The site on this carboxymuconolactone decarboxylase family protein from Pirellulaceae posed a problem of mixed chemistry. Its helices placed nonpolar side chains among acidic and basic ones, while a short loop and the C-terminal tail exposed polar backbone. A binder, here a nanobody (VHH), had to cover nonpolar surface without leaving the neighboring polar groups unpaired. All structures and binding outcomes described here were computational predictions, and none came from an assay.

Target sequence: MIPKRYQQMHQTHPEFMQAYEAMGQAARESGPLSDREVALVKLAISLSSGQEGAAHSHCRKALEASCSGDDLRHVALLTAPTLGFPAMMRNRGWVEDVLAKAETRDV

Starting nanobody: QLQLVESGGGLVQAGGSMRLSCAASGSIDYNAYGWHRQAPGKQRELVAAIGGKKTKYDDSVKGRFTISRDNTKNTVYLQMNSLKVEDTAVYYCARYPYGGRDIGYWGQGTQVTVSS

Residues were numbered sequentially along each chain, not by an antibody scheme. In the starting model, binder Tyr30 in CDR1 and Tyr98 in CDR3 lay against the target's helices, while CDR2 met its tail. Each candidate was made from, and compared with, the best design up to that point, called the parent sequence.

## Candidate 1: positions 97, 99 and 100

The first candidate combined p.Pro97Arg, p.Gly99Trp and p.Gly100Ser in CDR3. Binder Pro97 had a backbone hydrogen bond to target Arg105, which Gly99 only grazed, and Gly100 had no lasting contact. The candidate ranked higher and became the parent sequence.

The new Trp99 packed against target Met1, Arg60 and Lys101, and the backbones of binder Arg97 and Ser100 bonded to target Arg105. Binder Arg95 gained a salt bridge to target Glu64, while Tyr98 shifted its packing from that glutamate to target Leu63. Added packing and polar pairing may both have helped, but no edit was isolated.

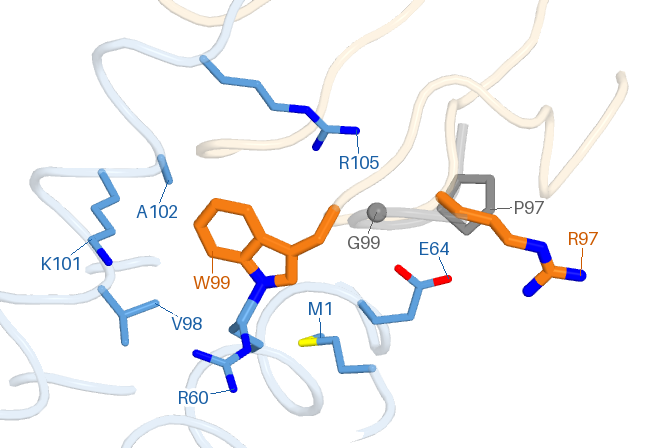
The edits p.Gly99Trp and p.Pro97Arg, with old side chains gray, new ones orange and target residues, including Met1, Arg60, Lys101 and Arg105, blue. Here and below, any dashes link polar atoms that lie close in one sampled model; a bond that most other predictions lack is treated as absent in the text.

## Candidate 2: position 99

The edit p.Trp99Arg replaced the ring lying against target Met1, Arg60 and Lys101. It was predicted to weaken binding greatly. The complex could not be modelled reliably, but a plausible cause was repulsion between the new arginine and the two basic target residues.

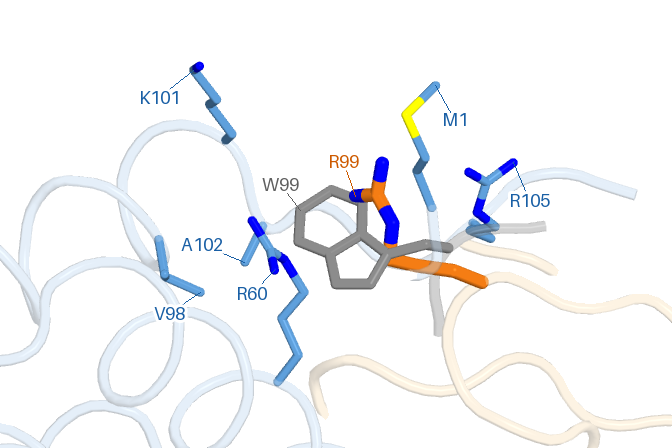
The edit p.Trp99Arg near target Met1, Arg60, Lys101 and Arg105.

## Candidate 3: positions 26 and 100

This candidate paired p.Gly26Arg with p.Ser100Asp. The glycine had brushed target Ser66, and the serine backbone had bonded to target Arg105. The pair was disfavored by the calculation, and no dependable binding geometry emerged. Either lost glycine flexibility in CDR1 or the new charge in CDR3 could have been responsible.

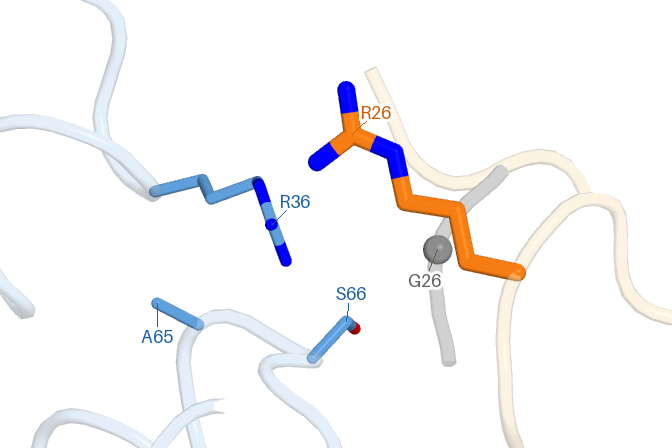
The edit p.Gly26Arg beside target Arg36, Ala65 and Ser66.

## Candidate 4: positions 30, 50 and 97

The edits p.Tyr30Trp, p.Ile50Phe and p.Arg97Lys spanned all three CDRs. Binder Tyr30 had nestled among target Leu63, Gly69, Leu99, Ala102 and Glu103. The isoleucine had scarcely reached target Val107, and the arginine backbone had bonded to target Arg105.

The candidate was expected to be a weaker binder, and its placement was uncertain. Tryptophan may have fitted the tyrosine's niche poorly, although the other edits could also have contributed.

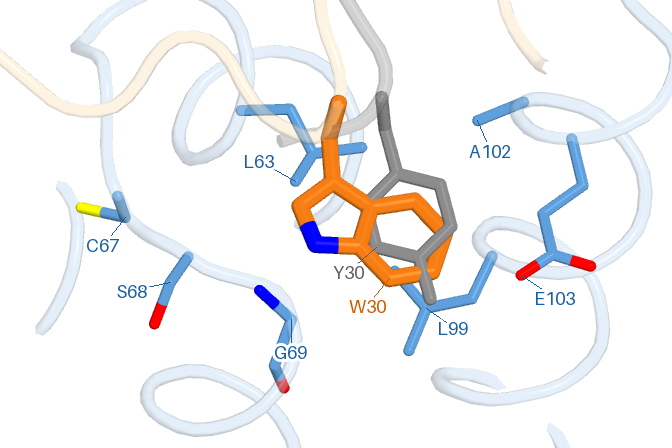
The edit p.Tyr30Trp among target Leu63, Gly69, Leu99, Ala102 and Glu103.

## Candidate 5: positions 55, 96 and 101

Here p.Thr55Ala, p.Tyr96Asn and p.Arg101His altered residues facing the tail. The threonine and tyrosine had lightly touched target Val107 and Arg105, respectively, while binder Arg101 had packed against that valine and bonded to its backbone. The candidate ranked far lower and had no well-defined pose. Lost support for the tail or a reshaped CDR3 could have explained this.

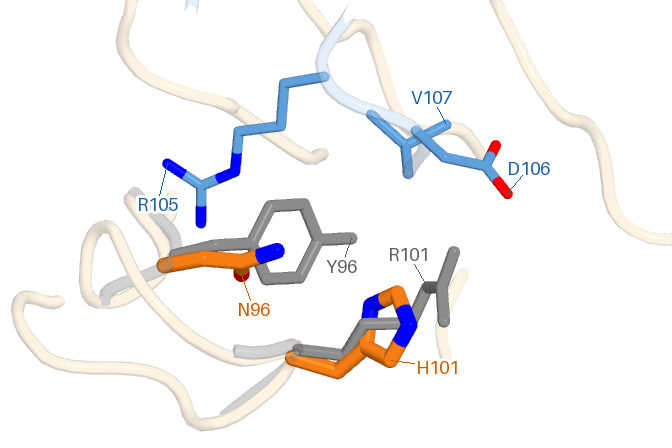
The edits p.Arg101His and p.Tyr96Asn near target Arg105, Asp106 and Val107.

## Candidate 6: positions 26, 49 and 55

The edits p.Gly26Ile, p.Ala49Val and p.Thr55Val introduced branched nonpolar side chains. Binder Ala49 had rested on target Val107, and the glycine and threonine had skimmed target Ser66 and Val107, respectively. The candidate was predicted to bind much more weakly. Its contacts could not be established, so crowding at binder position 26 or 49 remained a conjecture.

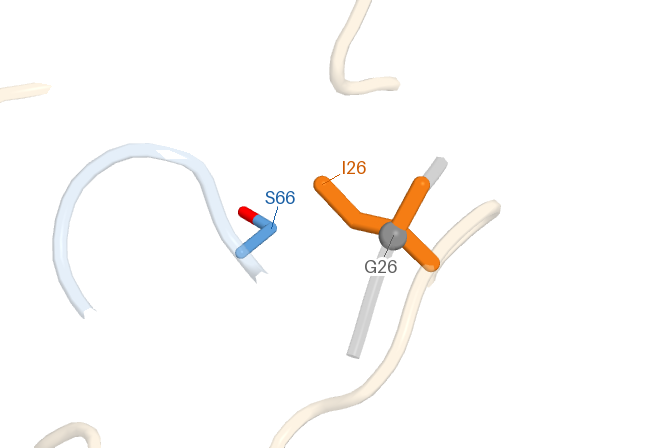
The edit p.Gly26Ile beside target Ser66.

## Candidate 7: positions 30, 95 and 98

This candidate carried p.Tyr30Val, p.Arg95Tyr and p.Tyr98Phe. Binder Tyr30 had filled its niche between the helices, and Arg95 had formed a salt bridge with target Glu64 and hydrogen bonds to its backbone and to target Ser66. Binder Tyr98 had covered target Arg60, Leu63 and Ala102. The candidate ranked lower.

The valine reached only target Leu63 and Ala102, and the new Tyr95 leaned on target Glu64 without the arginine's polar bonds. Because binder Phe98 kept its packing, the other two edits were the likelier causes.

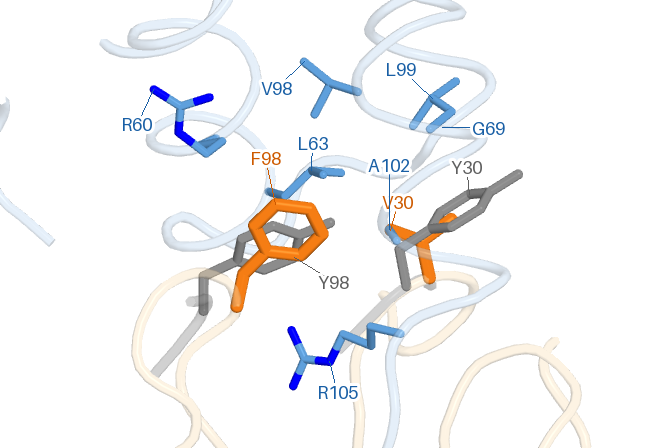
The edits p.Tyr98Phe and p.Tyr30Val with target Arg60, Leu63, Leu99 and Ala102.

## Candidate 8: positions 54, 98 and 99

The edits were p.Lys54Arg, p.Tyr98Phe and p.Trp99Gly. The lysine had formed a salt bridge with target Asp106, the tyrosine had met target Arg60, Leu63 and Ala102, and the tryptophan had met target Met1, Arg60 and Lys101. The candidate ranked about level with the parent sequence, which was retained.

Binder Arg54 and Phe98 preserved the earlier contacts, whereas Gly99 only grazed target Arg105. The tryptophan's packing therefore appeared dispensable, unless the other edits compensated for its loss.

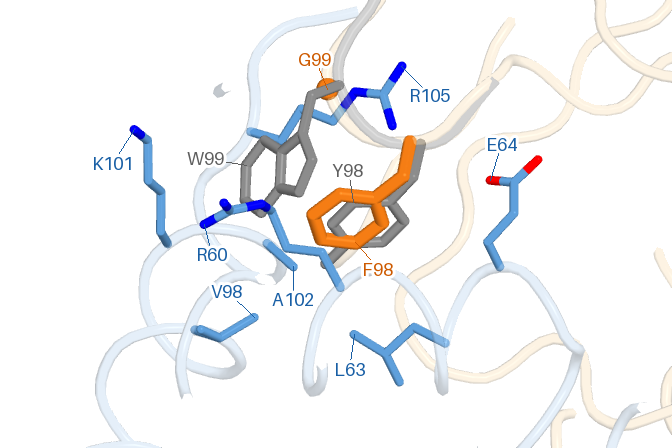
The edits p.Tyr98Phe and p.Trp99Gly with target Arg60, Leu63, Lys101 and Arg105.

## Candidate 9: position 102

The edit p.Asp102Glu lengthened an acidic CDR3 residue that had no persistent target contact. Predicted binding was essentially unchanged, and the edit was not kept. The glutamate also found no steady partner, which probably explained the indifference.

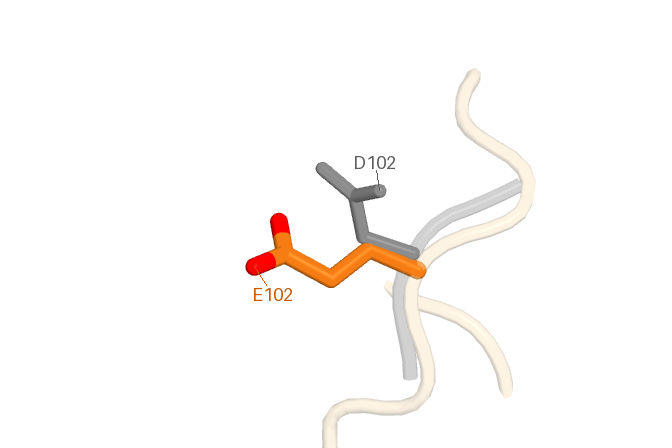
The edit p.Asp102Glu, with no target residue close enough to draw.

## Candidate 10: position 30

With p.Tyr30Pro, proline replaced the ring contacting target Leu63, Gly69, Leu99, Ala102 and Glu103. The edit was strongly disfavored by the calculation, and no convincing complex resulted. Proline offers less packing surface and restricts the backbone, so it may have both vacated the niche and distorted CDR1.

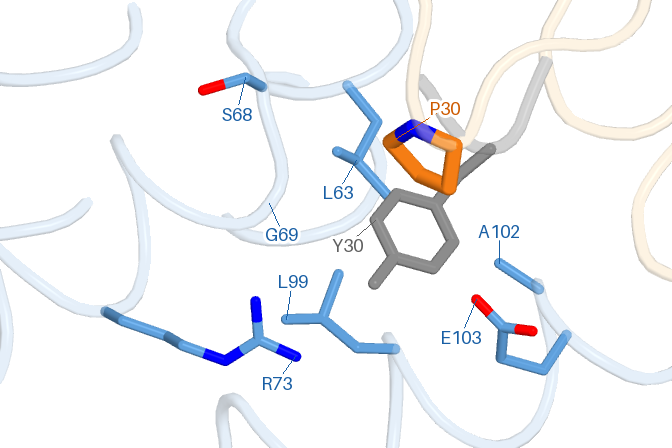
The edit p.Tyr30Pro among target Leu63, Arg73, Leu99, Ala102 and Glu103.

## Candidate 11: positions 49 and 98

This candidate joined p.Ala49Met to p.Tyr98Ser. The alanine had contacted target Val107, and the tyrosine target Arg60, Leu63 and Ala102. It was predicted to bind more weakly, and its orientation was unresolved. Serine probably could not replace the ring's packing, and methionine may have crowded the tail, but the effects were not separable.

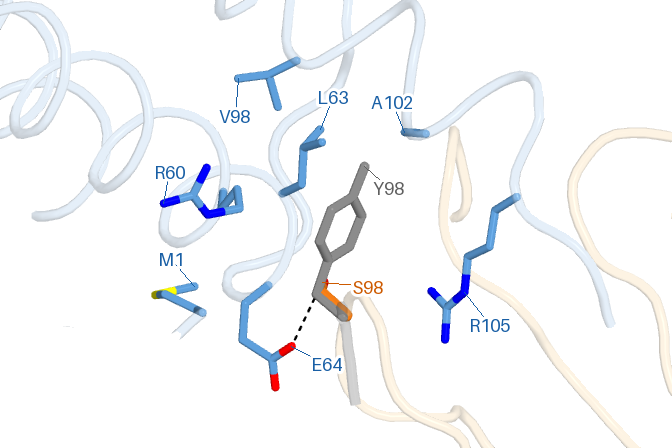
The edit p.Tyr98Ser near target Arg60, Leu63, Glu64 and Ala102.

## Candidate 12: positions 54 and 101

The edits p.Lys54Phe and p.Arg101Asn replaced two basic residues. The lysine had paired with target Asp106, and the arginine had held target Val107 through packing and a hydrogen bond. The candidate was predicted to bind more tightly and became the parent sequence.

Binder Phe54 lay along target Thr104, Arg105 and Asp106, and binder Asn101 hydrogen-bonded to target Arg105. Binder Tyr30 also gained a hydrogen bond to target Glu103. Less positive charge near target Arg105 may have helped, although neither edit could be credited alone.

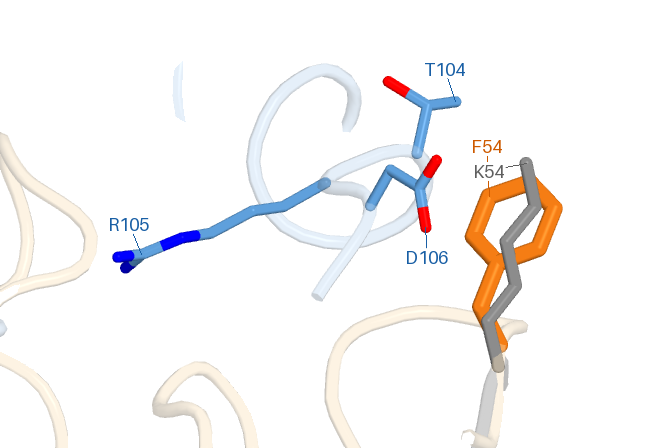
The edit p.Lys54Phe beside target Thr104, Arg105 and Asp106.

## Candidate 13: positions 29, 49 and 53

Next came p.Asp29Tyr, p.Ala49Leu and p.Lys53Ala. The aspartate had touched target Ser68 and bonded to the backbone of target Gly69. The alanine had met target Val107, and the lysine had shared a backbone-to-backbone hydrogen bond with target Glu103.

The candidate was expected to be a much weaker binder, and it could not be placed with confidence. Loss of the aspartate's hydrogen bond and added bulk at binder position 49 were both possible causes.

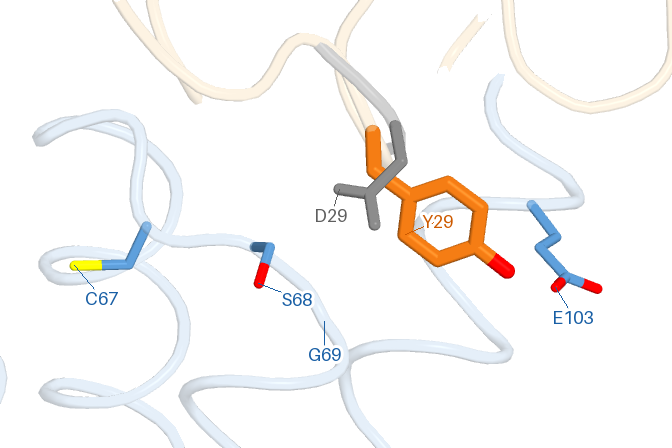
The edit p.Asp29Tyr, overlaid on the parent's pose, with target Cys67, Ser68, Gly69 and Glu103.

## Candidate 14: position 52

The edit p.Gly52Val added a side chain where CDR2 had made only glancing contact with target Ala102, Glu103 and Arg105. It was predicted to strengthen binding greatly and was carried into the parent sequence.

The valine packed against target Ala102 and Glu103, and binder Lys53 exchanged its backbone bond with that glutamate for a salt bridge. Binder Phe54 took over from Ala49 in contacting target Val107. The valine probably filled a gap at the end of the helix and resettled CDR2 around it.

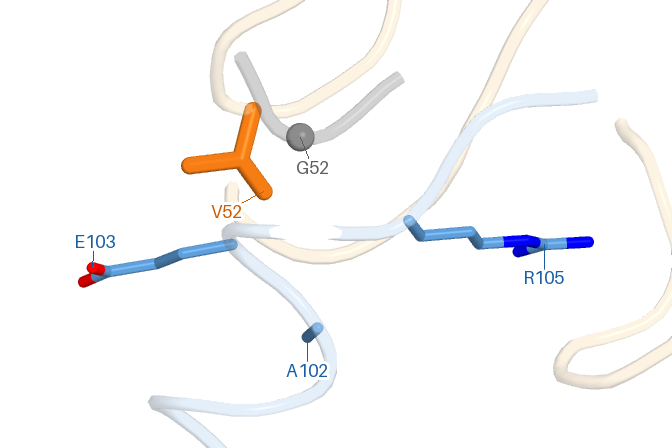
The edit p.Gly52Val beside target Ala102, Glu103 and Arg105.

## Candidate 15: position 54

In p.Phe54Thr, a small polar residue replaced the ring spanning target Arg105, Asp106 and Val107. The calculation showed no clear preference, and the parent sequence stood. The threonine hydrogen-bonded to the backbone of target Arg105, while binder Ala49 and Lys56 replaced Tyr96 and Asn101 in packing against target Val107. These exchanges apparently balanced out.

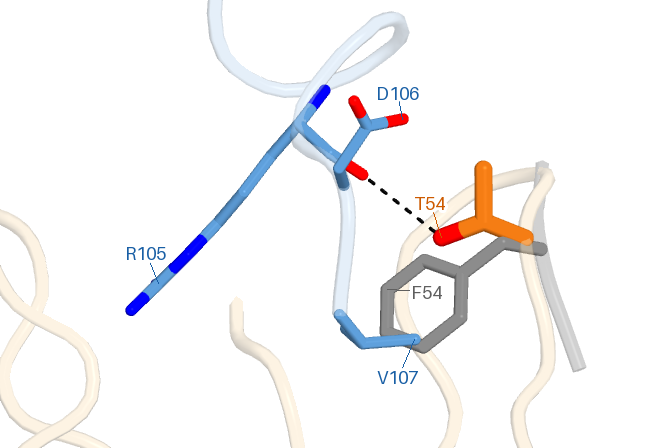
The edit p.Phe54Thr along target Arg105, Asp106 and Val107.

## Candidate 16: position 29

The single edit p.Asp29His changed the residue that touched target Ser68 and bonded to the backbone of target Gly69. The candidate ranked lower. Histidine made no lasting contact, suggesting that the short carboxylate better suited the exposed backbone at the start of this target helix.

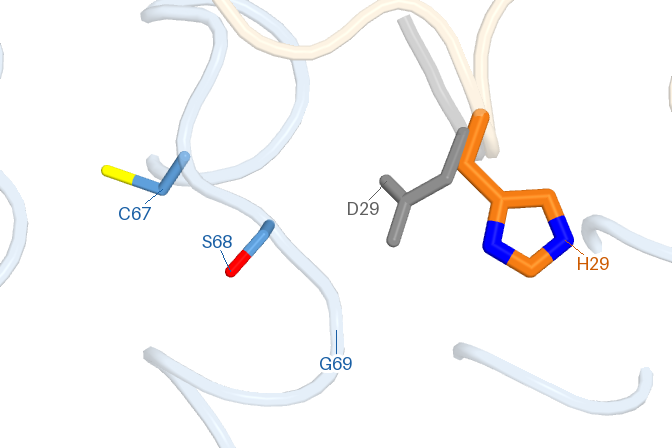
The edit p.Asp29His near target Cys67, Ser68 and Gly69.

## Candidate 17: position 96

The edit p.Tyr96Phe removed the hydroxyl from a ring resting on target Val107. The candidate was predicted to bind about as tightly as the parent sequence and was not adopted. Phenylalanine kept the same contact, so the hydroxyl seemed to contribute little.

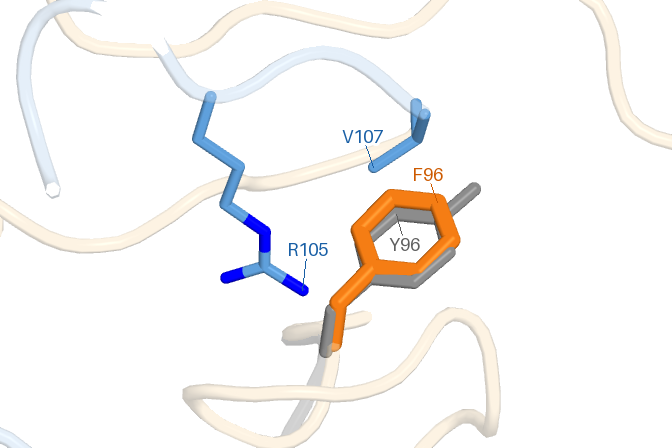
The edit p.Tyr96Phe near target Arg105 and Val107.

## Candidate 18: position 31

The edit p.Asn31Trp replaced an amide that hydrogen-bonded to the backbone of target Leu63. The candidate ranked far lower, and no trustworthy pose was obtained. The bulky indole probably could neither fit the asparagine's space nor reproduce its bond.

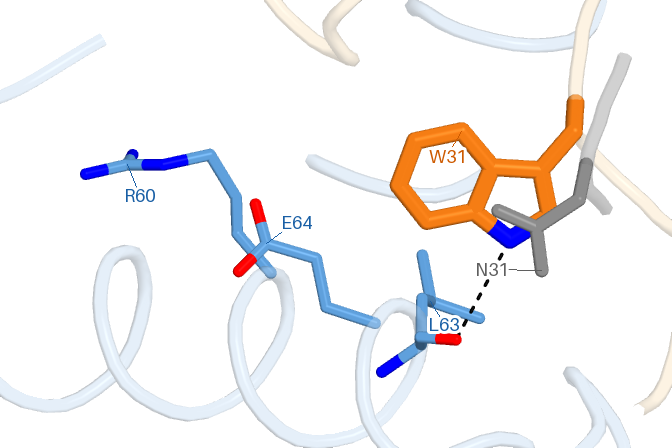
The edit p.Asn31Trp near target Arg60, Leu63 and Glu64.

## The final design and the target's preferences

Candidate 14 was the best overall and ranked far higher than the starting nanobody. It carried p.Gly52Val, p.Lys54Phe, p.Pro97Arg, p.Gly99Trp, p.Gly100Ser and p.Arg101Asn, and its interface was predicted with moderate confidence.

Final sequence: QLQLVESGGGLVQAGGSMRLSCAASGSIDYNAYGWHRQAPGKQRELVAAIGVKFTKYDDSVKGRFTISRDNTKNTVYLQMNSLKVEDTAVYYCARYRYWSNDIGYWGQGTQVTVSS

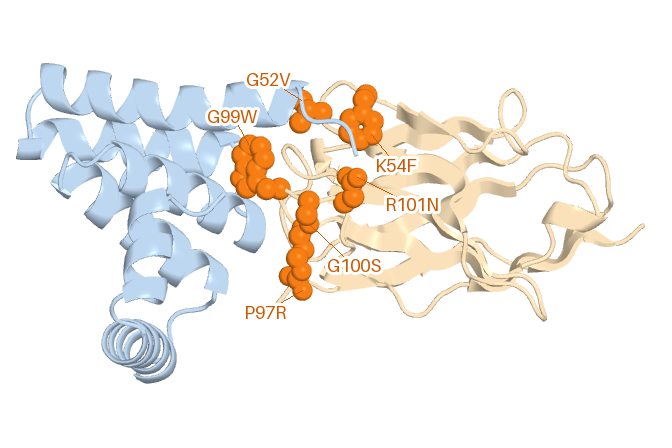
The whole final complex, with the target pale blue, the binder pale orange and side chains that differ from the start as orange spheres.

The predictions favored nonpolar packing on the target's helices, bordered by well-matched polar groups. Single edits gave the clearest support for binder Val52 against target Ala102 and Glu103, binder Tyr30 between the helices, and the short polar side chains of binder Asp29 and Asn31 against target backbone. Combined edits suggested, less firmly, keeping binder Arg95 paired with target Glu64, an aromatic ring at binder position 98, and uncharged residues at binder positions 54 and 101. Phenylalanine or threonine served at binder position 54, either tyrosine or phenylalanine at 96, and either acid at 102.

In the binder, the predictions argued against arginine at position 99 beside the target's basic residues, proline at 30, and bulky rings at 29 or 31. Larger side chains at 26 and 49 appeared only in disfavored candidates, but always with other edits, so the case for keeping them small remained tentative.